# Mutating a nanobody against a nitroreductase

The target is a nitroreductase from the Terrabacteria group: MLYGAEHVKAYEDSDGETGYDWGDQGAKILILTTVGRKSGEQRKNPLIFREVEGGYAIVSSNGGAPSHPAWHHNLLADPNVKVQIKGDRFAARARVATAEERAKIWPQMVEVWPDYDTYTTRTDREIPIVILERA

The starting nanobody, numbered sequentially along its chain: QVQLVESGGGLVQAGGSLRLSCTASGRTSSILAMAWFRQAPGKEREFLATVMWSNGNTYYMDSVKGRFTISRDKGKNTVYLQMDSLKPEDTAVYYCTAKLYGPPSRLYWGQGTQVTVSS

Folding the sequences together gives this model.
Amino acid sequence: MLYGAEHVKAYEDSDGETGYDWGDQGAKILILTTVGRKSGEQRKNPLIFREVEGGYAIVSSNGGAPSHPAWHHNLLADPNVKVQIKGDRFAARARVATAEERAKIWPQMVEVWPDYDTYTTRTDREIPIVILERA
Amino acid sequence: QVQLVESGGGLVQAGGSLRLSCTASGRTSSILAMAWFRQAPGKEREFLATVMWSNGNTYYMDSVKGRFTISRDKGKNTVYLQMDSLKPEDTAVYYCTAKLYGPPSRLYWGQGTQVTVSS
């Protein structure tokens, strides 16, 4: 499977023809661009997403590590982000899902990536859901 | 709410083996997964292994993969950690945890059991 910068490059070069489908459970990938809160440089991450009411949901899982992923911290500092889904590139505003939204959306994310439940067993932090709303 | 009781800790020589057990009581029908953590003196707790309750799927940290085996017995509401090829560096308090379905997303913790590996 493709990972990290290699995944982003393949995805961007092919408008998602390579890298959009992920795993064997129907997961789909978007490319999230955030601004590094310290460096000011753009940071890109390939993330599993699902379309939900009001936007696109992504999970700040970091594989169940004790800390949120860097891109989560970046979007808290500057919620104006860029998103690519296949050939569609757009500006978005990120926000952390409410507890009520998380409870409704979490099962939808597990449906396409069951390991999200596994990640919650590795950490005491509540793994957030982020909603990306088209600007 | 669940309560967790670990057992099976003790003193063992390097290269030896030990089997830990953890039995859950209370709202056990809601268990999503059980896992093991450890905490060596002066260090932060570290995750070791998890087993998913319904299907038995497991995950291990690289540091213990191949030496430790997590398993479960659903009928007894018990998770096990088989620890082989033990090293002095494995000396720690070992904690059992449980994750329940649904919110809030948090771990339930046992009181811990001491494992001491002598050279």

All structures and outcomes here come from computation, and none was measured in an experiment.

1. Q: What does p.Leu32Asp do in the nanobody's CDR1? A: The mutant ranks far lower than the starting design, our first baseline. Leu32 rests against the target's Asp117, on a helix, and with aspartate in its place the complex cannot be modelled reliably. A plausible reading is that the mutation removes a nonpolar surface and sets one negative charge beside another. Leu32 stays.

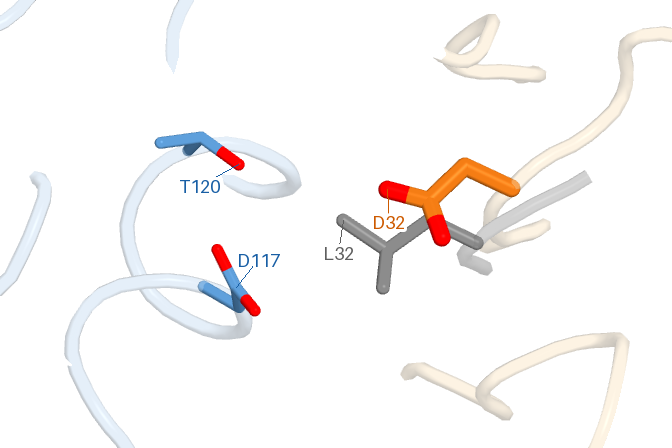
The p.Leu32Asp site with target Asp117 and Thr120, showing the old side chain in gray, the new one in orange and target residues in blue. In every panel, a dashed line is a polar contact in that particular model; the text follows the consensus of the predictions, so the two can differ.

2. Q: How does p.Tyr59Glu fare in CDR2? A: It ranks about level with the baseline. Tyr59 lies against the target's Arg122, whereas glutamate forms a salt bridge with that arginine and also touches target Thr118. However, it brings its negative charge close to target Asp115. The attraction and repulsion may roughly cancel, and the baseline keeps its tyrosine.

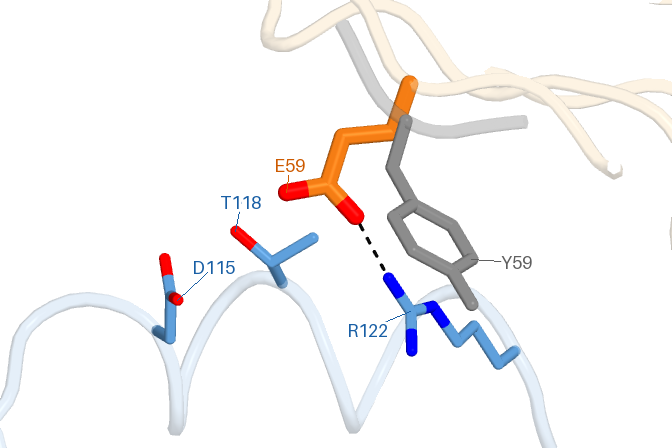
Close-up of p.Tyr59Glu with target Asp115, Thr118 and Arg122.

3. Q: What comes of pairing p.Asn57Lys/p.Ser105Asn, in CDR2 and CDR3? A: This mutant ranks higher and becomes the baseline. Asn57 has no consistent partner, while lysine just reaches the target's Asp115. Ser105 only leans on target Glu126, but asparagine touches and hydrogen bonds to both Glu126 and Arg102. An amide can donate and accept hydrogen bonds, which suits a spot between opposite charges. Elsewhere, the nanobody's Arg106 gains contact with target Asp124, including a hydrogen bond to its backbone, Tyr59 shifts from target Arg122 to Thr118, and Lys99 loses touch with target Thr121. Since the mutations arrive together, neither can take sole credit.

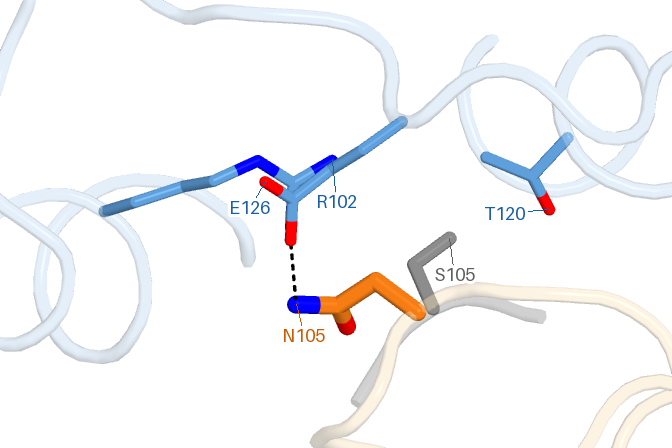
The p.Ser105Asn site alongside target Arg102, Thr120 and Glu126.

4. Q: What happens with p.Lys57Tyr in CDR2? A: The ranking falls far below the baseline. Lys57 only grazes the target's Asp115, yet the tyrosine mutant has no dependable predicted placement on the target. Losing so light a contact hardly explains the drop. Perhaps a rigid ring fits poorly where a flexible, positive side chain is comfortable. Lysine is retained.

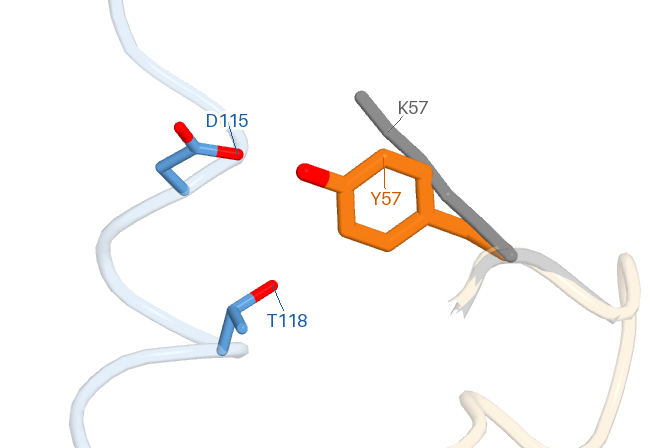
Close-up of p.Lys57Tyr with target Asp115 and Thr118.

5. Q: Where does p.Tyr59Thr place the design? A: Its rank is essentially unchanged. In this baseline's model, Tyr59 hydrogen bonds to the target's Asp115 and sits against Thr118. The smaller threonine merely brushes target Thr118 and Arg122, but the nanobody's Lys57 now forms a salt bridge with Asp115. That pairing may make up for the lost tyrosine contacts, and the ring appears dispensable. The mutation is not carried forward.

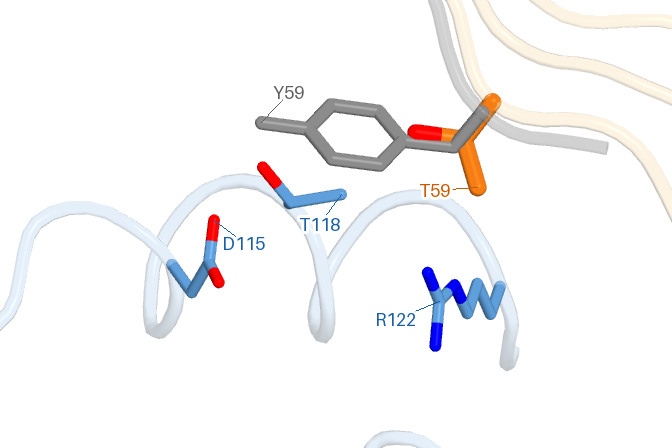
The p.Tyr59Thr site with target Asp115, Thr118 and Arg122.

6. Q: How does the CDR1 pair p.Leu32His/p.Ala35Thr compare? A: It ranks much lower, so both mutations are dropped. In the baseline, Leu32 meets the target's Asp117 and Ala35 lightly touches Thr121, while the mutant yields no trustworthy model of the complex. Histidine replaces a nonpolar side chain with a polar ring, and threonine adds bulk where there may be little room. Either or both could be responsible.

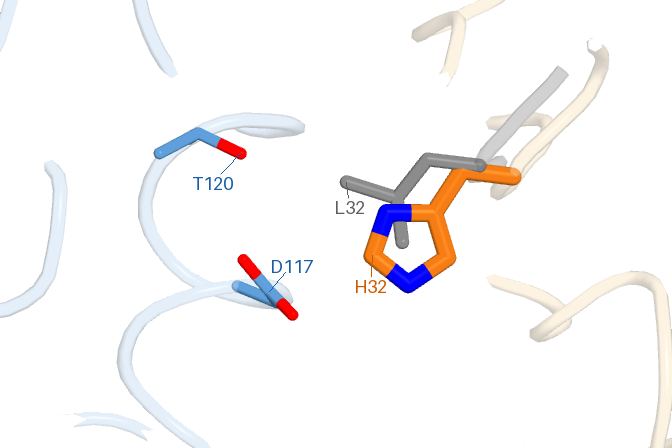
Close-up of p.Leu32His with target Asp117 and Thr120.

7. Q: What is the effect of p.Pro104Ile in CDR3? A: The mutant ranks far lower. Pro104 has only a glancing contact with the target's Glu126, and isoleucine has no lasting contact at all. The larger changes are next door: the nanobody's Asn105 loses its hydrogen bond to target Arg102, and Arg106 lets go of target Asp124, backbone hydrogen bond included. Proline restricts the backbone, so it probably holds this loop in a shape that presents its neighbors to the target. Pro104 remains.

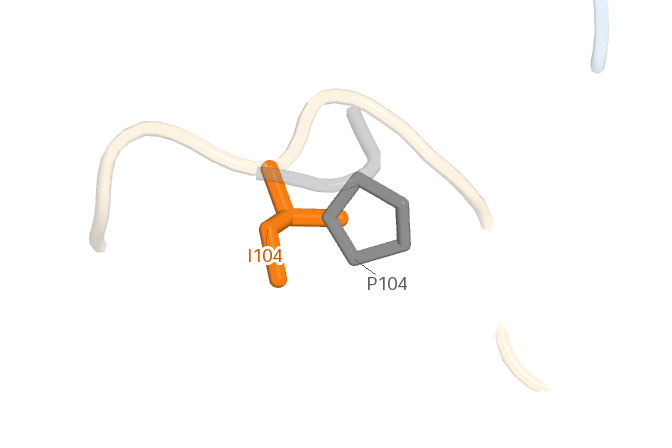
The p.Pro104Ile site, with no target residue near enough to be drawn.

8. Q: What follows from p.Ala33Gly in CDR1? A: It ranks higher, and the baseline takes on Gly33. Alanine's methyl group sits against the target's Thr121, whereas glycine scarcely touches that residue. Meanwhile, the nanobody's Met52 gains contact with the same threonine. Removing the methyl may let the target helix settle against this longer, more adaptable side chain, so a contact given up at one position is recovered at another.

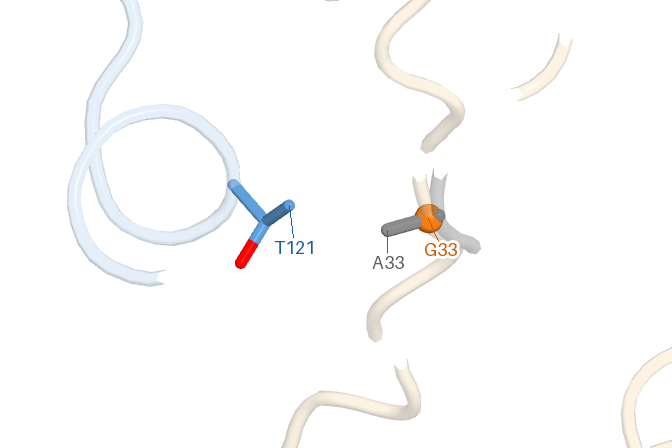
Close-up of p.Ala33Gly with target Thr121.

9. Q: How does p.Lys57Asp/p.Asn105Val turn out? A: This mutant lands far below the baseline and is set aside. Lys57 by now forms a salt bridge with the target's Asp115, and Asn105 hydrogen bonds to Arg102 and Glu126. With both replaced, the prediction finds no convincing arrangement of the two proteins. Aspartate would face a like charge, and valine's side chain cannot form hydrogen bonds. Both are reasonable suspects, but their effects cannot be separated here.

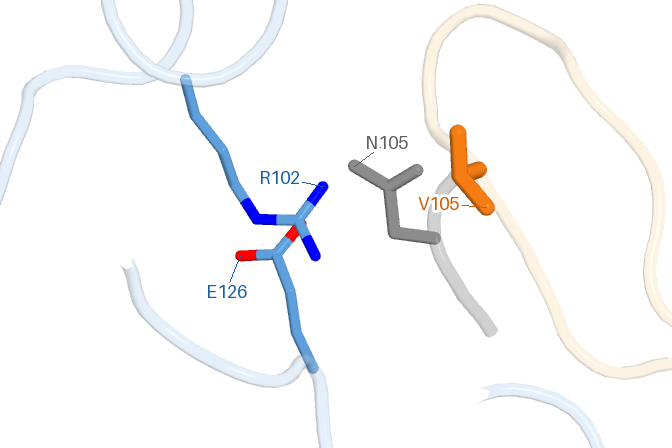
The p.Asn105Val site with target Arg102 and Glu126, with the mutant laid onto the earlier design's pose.

10. Q: What about p.Asn105Asp on its own? A: It ranks lower. Aspartate is nearly the same shape as asparagine and forms a salt bridge with the target's Arg102. It still touches target Glu126, but the hydrogen bond there gives way to a close meeting of negative charges. That cost seems to outweigh the new salt bridge. The neutral amide, which can serve both target residues, stays in the baseline.

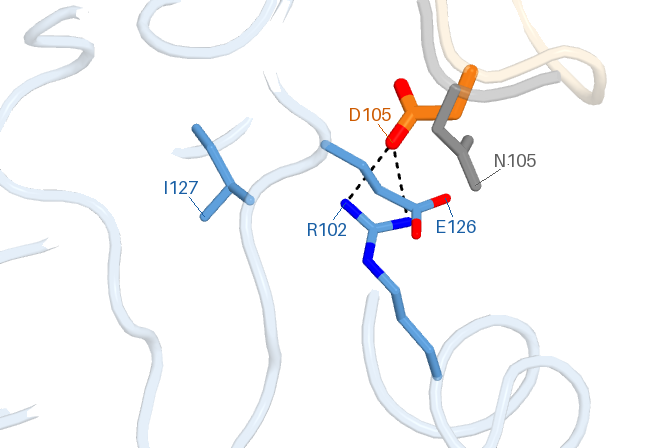
Close-up of p.Asn105Asp with target Arg102, Glu126 and Ile127.

11. Q: What does p.Leu107Tyr bring to CDR3? A: The mutant roughly ties with the baseline. Both side chains lie against the target's Thr121, Thr123 and Asp124. Leu107's backbone hydrogen bond to Asp124 disappears, and tyrosine instead bonds to the backbone of Thr121. The nanobody's Pro103 gains contact with target Ala103, while Asn105 leaves Arg102, loses its hydrogen bond to Glu126 and bonds to the backbone of Asp124. The gains and losses appear to balance, and leucine is kept.

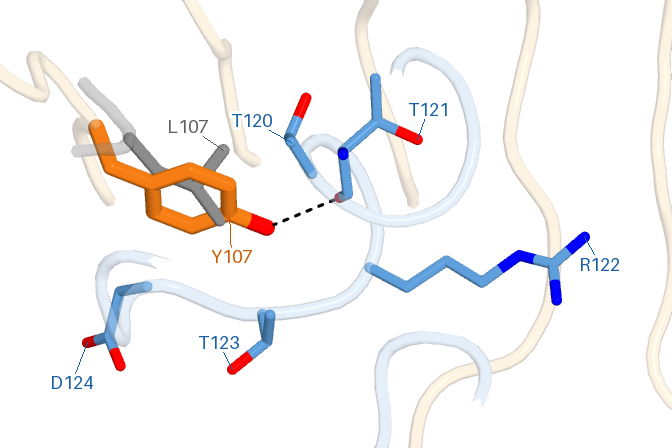
The p.Leu107Tyr site with target Thr120, Thr121, Arg122, Thr123 and Asp124.

12. Q: How does p.Tyr59Asp/p.Arg106Lys, spanning CDR2 and CDR3, perform? A: It ranks higher, and both mutations join the baseline. Tyr59, which here rests on the target's Arg122, becomes an aspartate that forms a salt bridge with it. At position 106, arginine and lysine alike only skim target Asp124. The glutamate tried earlier at 59 also paired with Arg122, without a gain, and the shorter aspartate may do so while staying clear of target Asp115. That remains an inference, because the baseline has changed since then and Lys106 may contribute too.

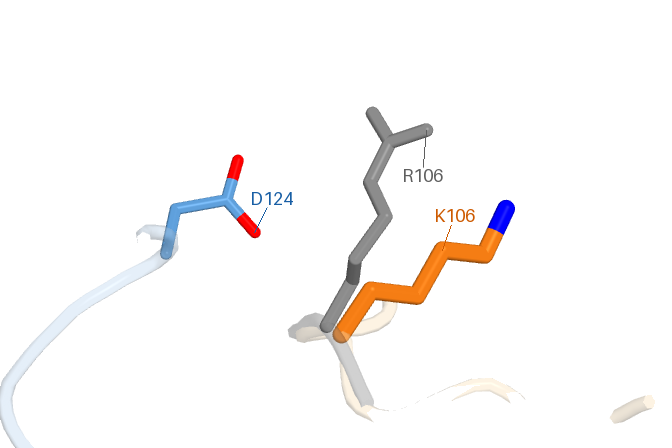
Close-up of p.Arg106Lys with target Asp124.

13. Q: What does p.Leu32Gly do to the ranking? A: The mutant ranks far lower. Leucine's contact with the target's Asp117 is lost, and glycine makes no stable contact in return. No charge is introduced this time, so repulsion cannot be the whole story at this position. The leucine side chain itself seems to matter, whether by covering the target helix or by supporting CDR1. The baseline is unchanged.

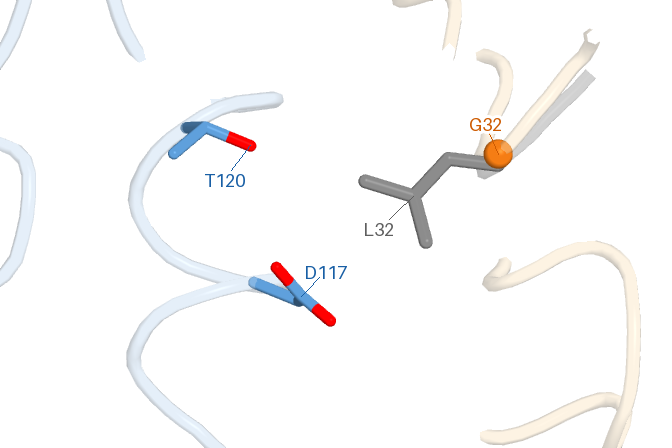
The p.Leu32Gly site with target Asp117 and Thr120.

14. Q: Where does p.Leu32Phe/p.Asn105Arg land? A: It ranks much lower than the baseline. Phenylalanine keeps the contact with the target's Asp117 and adds Thr121. Arginine forms a salt bridge with target Glu126, but replaces asparagine's hydrogen bonds and puts a positive charge near Arg102, mirroring the conflict seen with aspartate. Elsewhere, the nanobody's Lys99 gains a hydrogen bond to the backbone of target Thr123, and Trp109 no longer lies against target Asp124. The charge conflict, the bulkier ring or both could account for the drop, and neither mutation is kept.

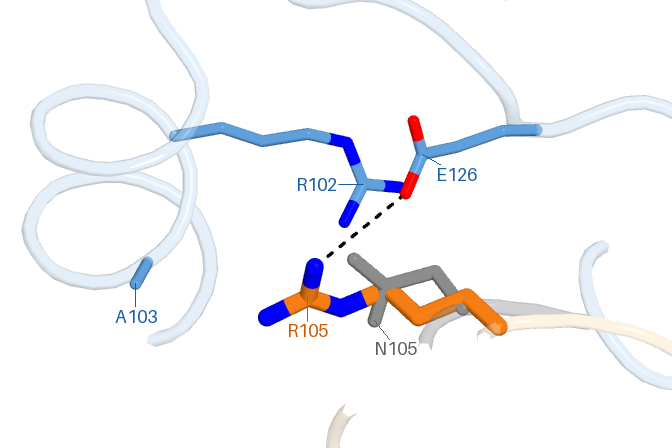
Close-up of p.Asn105Arg with target Arg102, Ala103 and Glu126.

15. Q: What is the result of p.Leu32Pro? A: It falls far down the ranking, and leucine stays. Proline does not maintain the contact with the target's Asp117 or establish another. Although nonpolar, it has a shorter reach and constrains the backbone. Taken with the other mutants at this position, this suggests that the site suits leucine's particular size and shape.

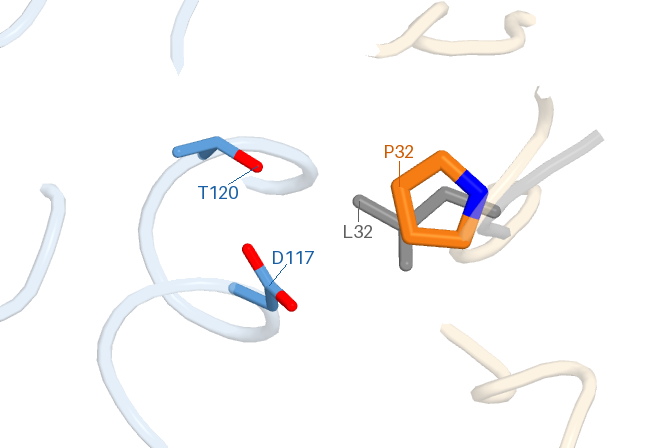
The p.Leu32Pro site with target Asp117 and Thr120.

The best design overall is mutant 12, which carries p.Ala33Gly/p.Asn57Lys/p.Tyr59Asp/p.Ser105Asn/p.Arg106Lys. It ranks far higher than the starting nanobody, and its interface is predicted with confidence.

Its sequence is: QVQLVESGGGLVQAGGSLRLSCTASGRTSSILGMAWFRQAPGKEREFLATVMWSNGKTDYMDSVKGRFTISRDKGKNTVYLQMDSLKPEDTAVYYCTAKLYGPPNKLYWGQGTQVTVSS

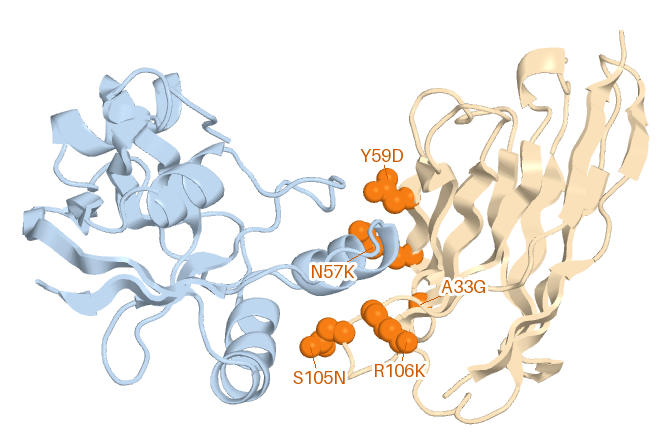
The whole final complex, with the target in pale blue, the nanobody in pale orange and the side chains that differ from the start as orange spheres.

So what does this target want? The predictions favor a binder that covers its helical stretch from Asp115 to Arg122, the following loop through Glu126, and nearby Arg102. On the helix, the nanobody's Leu32 meets Asp117, Met52 spans Asp117, Thr118 and Thr121, and the framework's Phe37 and Phe47 lie against Arg122. Nanobody Thr50 hydrogen bonds to target Thr121, and Lys99 to the backbone of Thr120. Leu107 and Trp109 both touch and hydrogen bond to the target's loop residue Asp124. Of these binder positions, only 32 and 107 were varied, with 107 also tolerating tyrosine.

Around that core, the predictions favor glycine at binder position 33, proline at 104, and polar side chains matched to their surroundings. These are lysine at 57 facing target Asp115, a neutral amide at 105 between target Arg102 and Glu126, and aspartate at 59 facing target Arg122. Position 59 is fairly forgiving, and its aspartate was only tried together with Lys106. The predictions argue against replacing Leu32 or Pro104, putting tyrosine at 57, or placing a charge at 105, where a salt bridge with one target residue brings a like charge close to the other.